# A nanobody against a UPF0033 protein from Nitrosomonadales

This site on a UPF0033 domain-containing protein from Nitrosomonadales poses a mixed chemical problem. Acidic side chains alternate with nonpolar ones along a strand, while lysines project from a nearby helix. A binder has to cover the nonpolar surface and accommodate both kinds of charge.

Target sequence: MINFDAEVDAIGLKCPMPMLKCKKGLNQLERKGVLKIMTTDKDAKKDFDFFCKQTGHKILSIEDHESVTTFFIEKA

Starting nanobody: EVQLVESGGGLVQPGGSLRLSCAASGFTISEYVMSWVRQAPGKGLEWIGRIFRSGYPSYNPSLKSLVTISRDNSKNTLYLQMNSLRAEDTATYYCAKNRGDVVIPGSFSGMDYWGQGTTVTVSS

Backbone model:
């Protein structure tokens, strides 16, 4: 079980909404804070990978359960 | 006027099940994150879980196997199903409306409207 400091729902949303929700969630956090975000967009992993590389944020874990993919992202 | 009214509490034996209801008025529950919170006698608030606008539930890990949150949008009503109840589950149960889309676990300041609560007593 990965601890997290904020949780955001992006289920059913398509580009660019999952990214906007991710940024909104991370903006609530201090450095090293962890965001949990749930998605169903098949492009979300690629988009979050690119975003994290550009910003220095880290994807700590990716969990798949049925059609929902959950990302745990640590704020740089 | 925003109102939340919990019902369905009462006395139940250990191992029993109970479904709580939260009837909402003055807003549409499917447009907000809705939460269940409880308070055992002499204890602080403990969040139980939430249901997001998408219908996706998220639970307190310590309670995840015992509870299910659902809603009926046509009745504007939130539900909490509790199974395998134990004496330690004796508490007043509240439903609450979250102000925003970002949920901070363990924080109650994001909940702007609360019901009056319904009391569950688990006792043989």
């Amino acid at each position: 079980m990965i601890n997290f400091d904020a949780e955001v729902d992006a289920i059913g949303l398509k580009c660019p909404m999952p990214m906007l929700k991710c940024k909104k969630g991370l903006n609530q956090l201090e450095r090293k804070g962890v965001l949990k975000i749930m998605t169903t967009d098949k492009d979300a992993k690629k988009d979050f990978d690119f975003f994290c590389k550009q910003t220095g944020h880290k994807i700590l874990s990716i969990e798949d359960h049925e059609s929902v993919t959950t990302f745990f992202i640590e704020k740089a | 006027e925003v109102q939340l009214v919990e019902s369905g509490g009462g006395l139940v034996q250990p191992g029993g099940s109970l479904r709580l209801s939260c009837a909402a008025s003055g807003f549409t529950i499917s447009e907000y994150v809705m939460s269940w919170v409880r308070q055992a006698p002499g204890k602080g608030l403990e969040w139980i879980g939430r249901i997001f606008r998408s219908g996706y539930p998220s639970y307190n890990p310590s309670l995840k196997s015992l509870v299910t949150i659902s809603r009926d949008n046509s009745k504007n009503t939130l539900y909490l199903q509790m199974n395998s109840l134990r004496a330690e589950d004796t508490a007043t149960y509240y439903c609450a409306k979250n102000r925003g889309d970002v949920v901070i676990p363990g924080s109650f300041s994001g909940m702007d409207y609360w019901g009056q609560g319904t009391t569950v007593t688990v006792s043989s």

All structures here are computed, and each effect on binding is a prediction drawn from the modelled interface rather than a measurement. Residues are numbered sequentially along each chain, not by an antibody scheme.

Two binder loops make most of the starting contacts. CDR2 meets target Glu7, Asp9, Ile11 and Met38. CDR3 follows the target from Phe4 to Val8 and reaches the helix carrying Lys21 and Lys24. Each variant is built from and compared with the baseline, meaning the best design so far.

## CDR2 and the target's strands

According to the prediction, Pro57 to Leu makes the binder far better at holding the target. Neither residue has a steady target contact at this CDR2 position, so contacts do not explain the gain. Proline restricts the backbone, and replacing it may let its neighbours settle more favorably. This variant becomes the baseline.

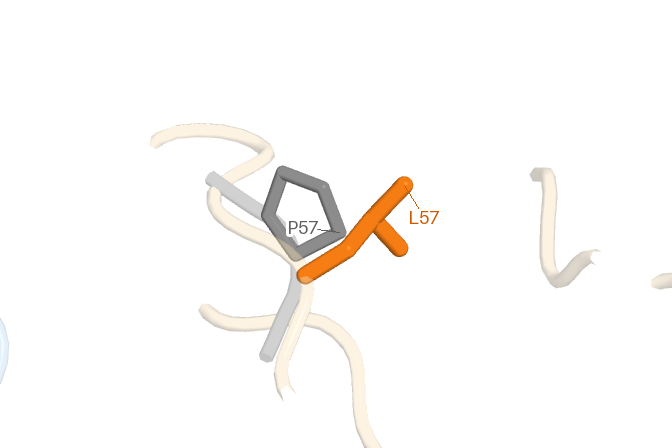
Pro57 to Leu, with the old side chain gray and the new one orange; target residues, blue in these close-ups, are too distant to appear here. Here and below, any dashes link polar atoms that lie close in one sampled model; the text follows the consensus of the predictions, so the two can differ.

For Ser54 to Asn, the computed call is that binding is sharply down. In the baseline, Ser54 hydrogen-bonds to target Asp9 through both backbone and side chain, and rests against target Ile11. The variant cannot be placed reliably on the target, so its contacts are unknown. The longer amide may not fit where a small hydroxyl does, and Ser54 stays.

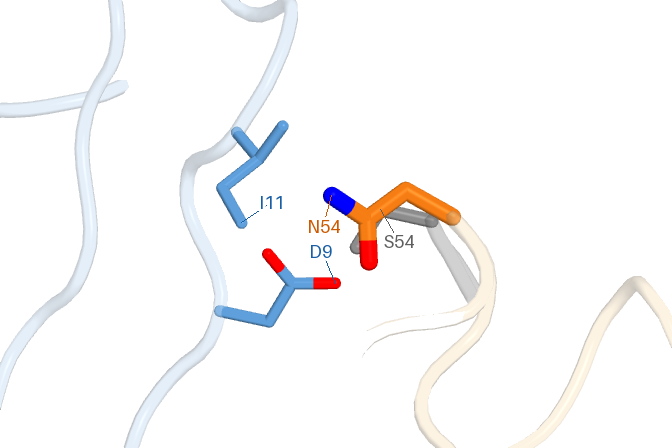
Ser54 to Asn, laid onto the earlier design's pose, with target Asp9 and Ile11.

The Tyr56 to Arg variant is expected to bind less strongly. Tyrosine lies against target Ile11 and Met38 and hydrogen-bonds to target Lys36. Arginine keeps only the Met38 contact and brings a positive charge near that lysine, a likely mismatch. Binder Ser58 also loses its hydrogen bond to target Glu7. Binder Arg53 gains contacts with target Leu13 and the Ile11 backbone, apparently without compensating. Tyr56 is retained.

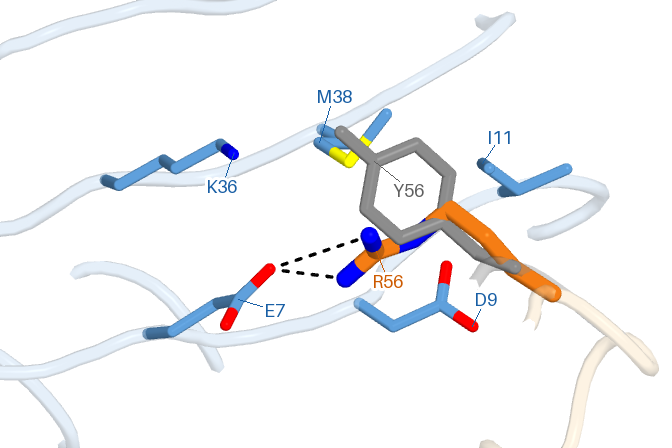
Tyr56 to Arg, with target residues including Ile11, Lys36 and Met38.

## CDR3 and the loops around the contact surface

For the Pro105 to Val variant, predicted affinity rises relative to the baseline. Both residues touch target Phe4, but valine also contacts target Asp5 and forms a backbone-to-backbone hydrogen bond with it. Proline has no amide hydrogen to donate, so valine plausibly helps by extending the backbone pairing that binder Val103 already makes with target Glu7. Although binder Ile104 loses contact with target Ala6, Val105 is carried forward.

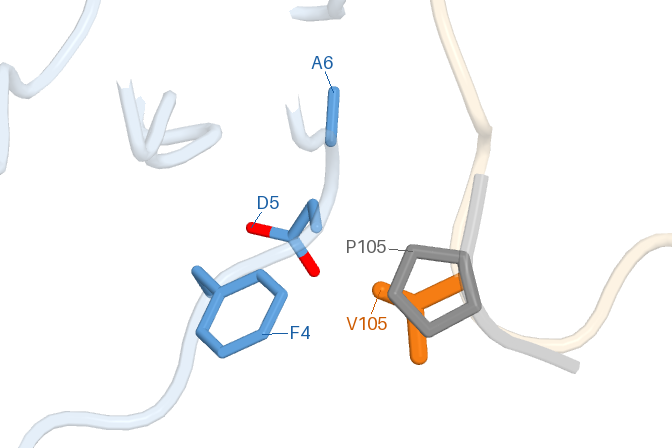
Pro105 to Val, with target Phe4, Asp5 and Ala6.

Val33 to Ile yields a binder predicted to grip the target about as firmly as the baseline. Neither side chain consistently reaches the target from this CDR1 position, so the extra carbon seems to have nothing to engage. Val33 stays.

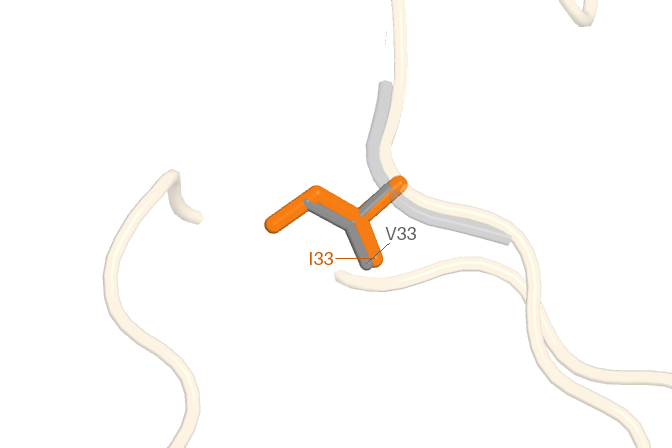
Val33 to Ile, with no target residue near enough to draw.

In the variant combining Thr28 to Glu, Arg99 to Lys and Ser107 to Asn, modelled recognition of the target improves. Position 28 is in CDR1 and the others are in CDR3, and none holds a target contact before or after. The contacts offer no explanation, and no single substitution can take the credit. All three enter the baseline.

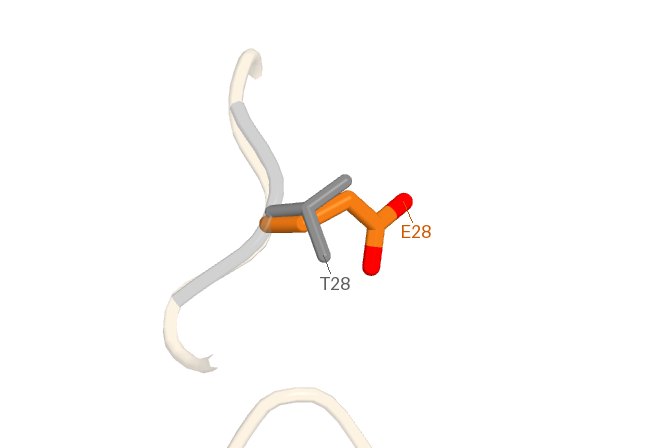
Thr28 to Glu, with no target residue within drawing range.

## Across the three binding loops

The prediction is that Phe52 to Leu, Ser58 to Thr and Val103 to Tyr together make the binder worse at holding the target. In CDR2, the Phe52 ring spans target Glu7, Asp9 and Met38, whereas the smaller leucine misses Met38. Thr58 only grazes Glu7, to which serine hydrogen-bonds. In CDR3, Tyr103 preserves the backbone bond to Glu7.

Elsewhere, binder Arg53 gains contacts with target Asp9, including a salt bridge, while binder Asp101 loses its packing against target Lys24. The CDR2 losses are plausible causes, though they are not tested separately. The baseline stands.

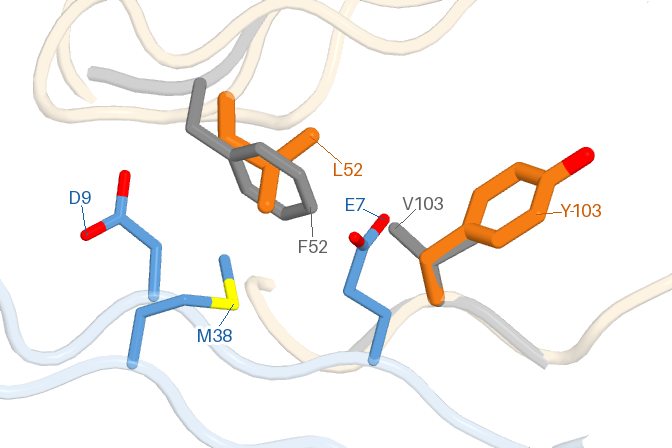
Phe52 to Leu and Val103 to Tyr, with target Glu7, Asp9 and Met38.

With Glu28 to Thr, Ile29 to Leu and Tyr56 to Arg, computed binding is far down. The two CDR1 positions remain away from the target. Arg56 touches both target Ile11 and Met38 this time, but lacks tyrosine's hydrogen bond to Lys36. Binder Arg53 also comes near the like charge of target Lys21, and binder Asp101 loses its packing against Lys24. Arg56 probably contributes, given its effect alone, but the CDR1 substitutions may matter too. None is kept.

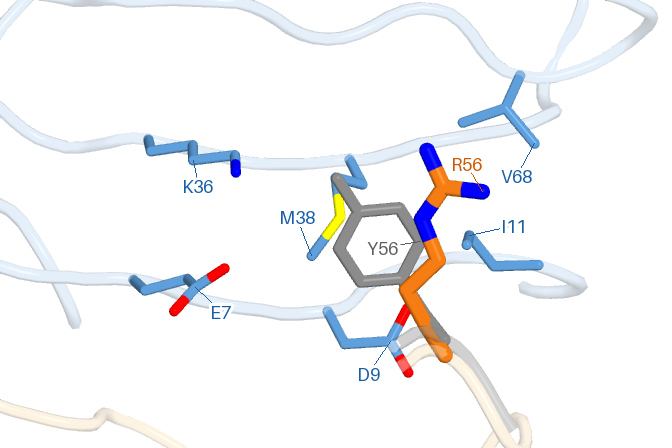
Tyr56 to Arg, with target residues including Ile11, Lys36, Met38 and Val68.

The Ser109 to Asp variant is expected to bind about as strongly as the baseline. This CDR3 position has no lasting target contact with either side chain, so the added charge appears to find no partner. Ser109 remains.

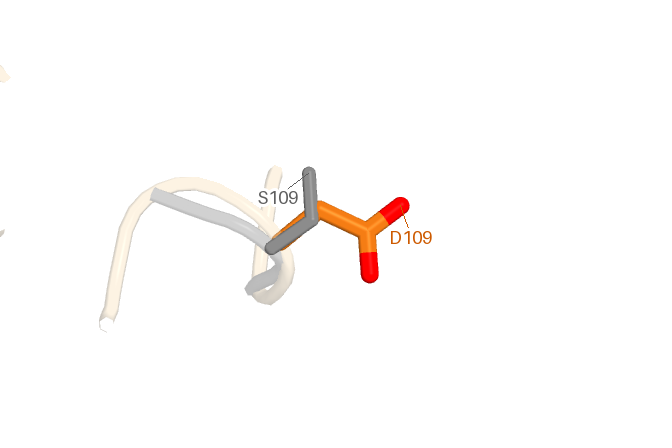
Ser109 to Asp, with no target residue close enough to show.

For the variant with Tyr56 to Arg, Val105 to Pro and Asn107 to Ser, predicted affinity falls steeply. Arg56 keeps target Met38 but gives up Ile11 and Lys36. Pro105 keeps target Phe4 but loses Asp5, backbone bond included. Position 107 stays out of contact.

The losses spread through CDR2: binder Arg50 loses a salt bridge to target Glu7, Ser58 its hydrogen bond to the same residue, and Phe52 its contact with Met38. Weakening both loops at once probably outweighs new packing against target Ala6, Leu13 and Lys21. The baseline is unchanged.

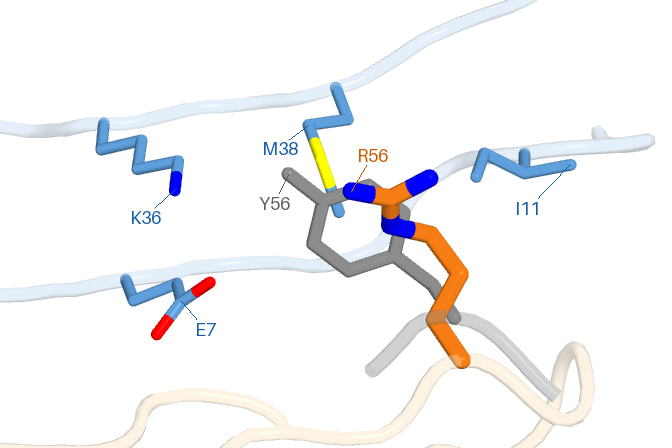
Tyr56 to Arg, with target Glu7, Ile11, Lys36 and Met38.

Val33 to Ile, now made in the current baseline, yields a binder modelled to grip about as firmly. Again neither residue makes a steady target contact, and valine is kept.

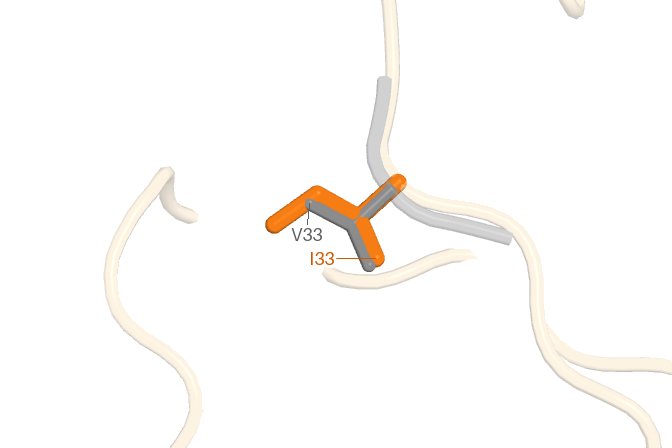
Val33 to Ile, with the target too distant to draw.

## CDR3 and the target's helix

In the Gly110 to Asn variant, predicted recognition roughly equals that of the baseline. Neither residue engages the target, and the loop seems not to depend on glycine's flexibility here. Gly110 stays.

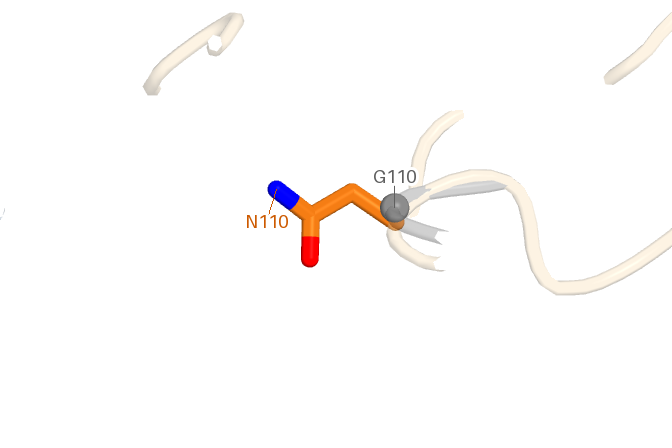
Gly110 to Asn, with no target residue in range.

According to the prediction, Val102 to Met makes the binder worse at holding the target. Valine nestles between Val8 on the target's strand and Lys24, Gly25 and Gln28 on its helix. Methionine reaches target Ala6 but leaves Lys24, and neighbouring binder Asp101 loses both its packing and its salt bridge with that lysine. The longer side chain may shift the loop enough to separate the charges. Val102 is retained.

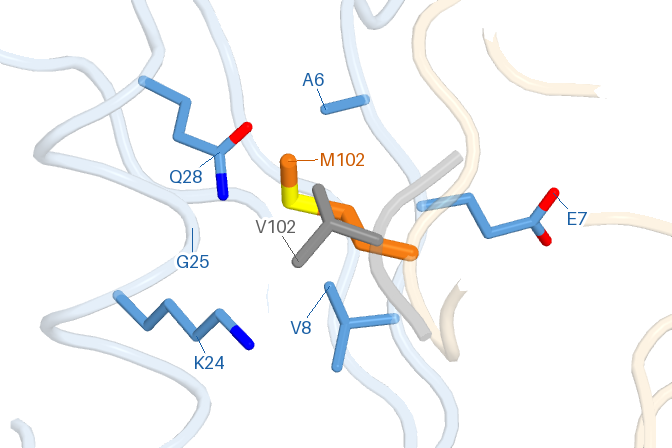
Val102 to Met, with target residues including Ala6, Val8, Lys24 and Gln28.

## CDR2 and CDR3 around the acidic strand

For Arg50 to Lys, Ser54 to Tyr and Tyr56 to Phe together, the computed call is that binding is sharply down. In the baseline, these positions supply a salt bridge to target Glu7 and hydrogen bonds to target Asp9 and Lys36. No dependable bound arrangement emerges for the variant. Crowding at position 54 would agree with the asparagine result, but the shorter lysine or the missing hydroxyl at position 56 could also contribute. None is adopted.

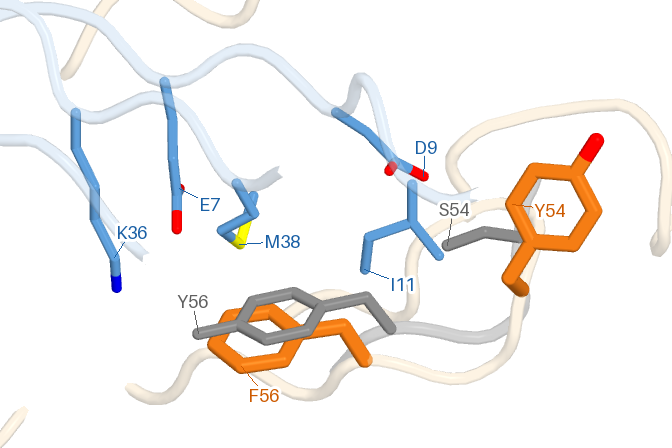
Tyr56 to Phe and Ser54 to Tyr, with target Glu7, Asp9, Ile11, Lys36 and Met38.

The variant with Arg53 to Gly, Ser54 to Gly and Val103 to Pro is expected to bind far less strongly. Arg53 only brushes target Asp9, Ile11 and Leu13, and glycine loses even that. Gly54 gives up serine's hydrogen bonds and Ile11 contact, leaving a faint touch on Asp9. Pro103 keeps a backbone bond to target Glu7, presumably through its carbonyl.

Binder Phe52 and Asp101 also lose packing against target Met38 and Lys24, respectively. Lost hydrogen bonds and a floppier CDR2 are reasonable suspects, though proline may share the blame. The baseline holds.

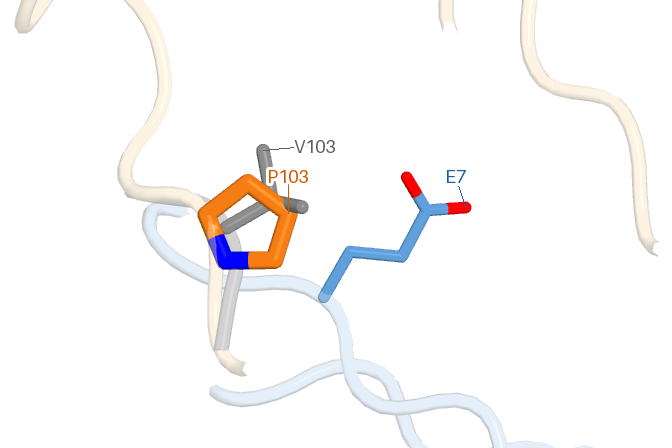
Val103 to Pro, with target Glu7.

For the Asn98 to His variant, predicted affinity rises. Neither residue has a steady target contact from this position near the start of CDR3, and binder Asp101 loses its packing against target Lys24 while keeping the salt bridge. The contacts do not account for the gain. His98 is carried forward.

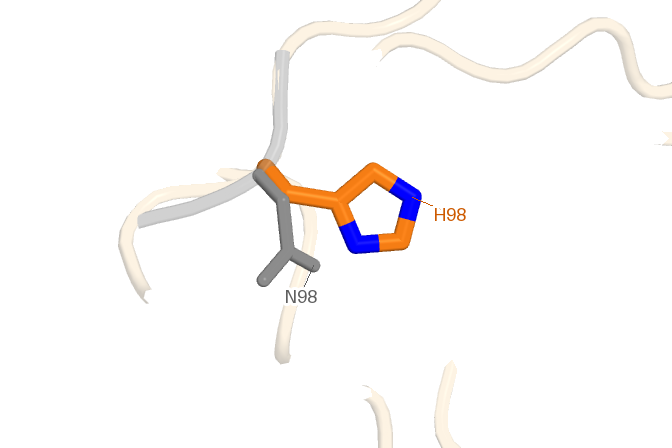
Asn98 to His, with no target residue near enough to appear.

## The whole interface

The best design carries Thr28 to Glu, Pro57 to Leu, Asn98 to His, Arg99 to Lys, Pro105 to Val and Ser107 to Asn. It is predicted to bind far better than the start, and its interface is modelled with confidence.

Final sequence: EVQLVESGGGLVQPGGSLRLSCAASGFEISEYVMSWVRQAPGKGLEWIGRIFRSGYLSYNPSLKSLVTISRDNSKNTLYLQMNSLRAEDTATYYCAKHKGDVVIVGNFSGMDYWGQGTTVTVSS

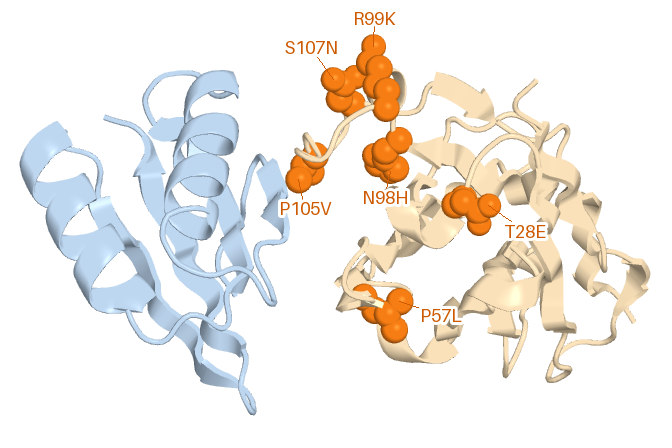
The final complex, with the target pale blue, the binder pale orange and side chains that differ from the start as orange spheres.

In CDR2, the predictions favor polar partners for the target's acids: positively charged Arg50 and the Ser58 hydroxyl for Glu7, and small Ser54 for Asp9. Aromatic Phe52 and Tyr56 together cover the patch around target Ile11 and Met38. In CDR3, they favor acidic Asp101 facing target Lys21 and Lys24, compact Val102 between strand and helix, and backbone pairing from Val103 and Val105 to target Glu7 and Asp5.

Away from direct contact, the predictions also favor binder Leu57, His98 and, as a group, Glu28, Lys99 and Asn107. They argue against proline at binder positions 57 and 105, larger side chains at 54, arginine at 56 beside target Lys36, and a long methionine at 102.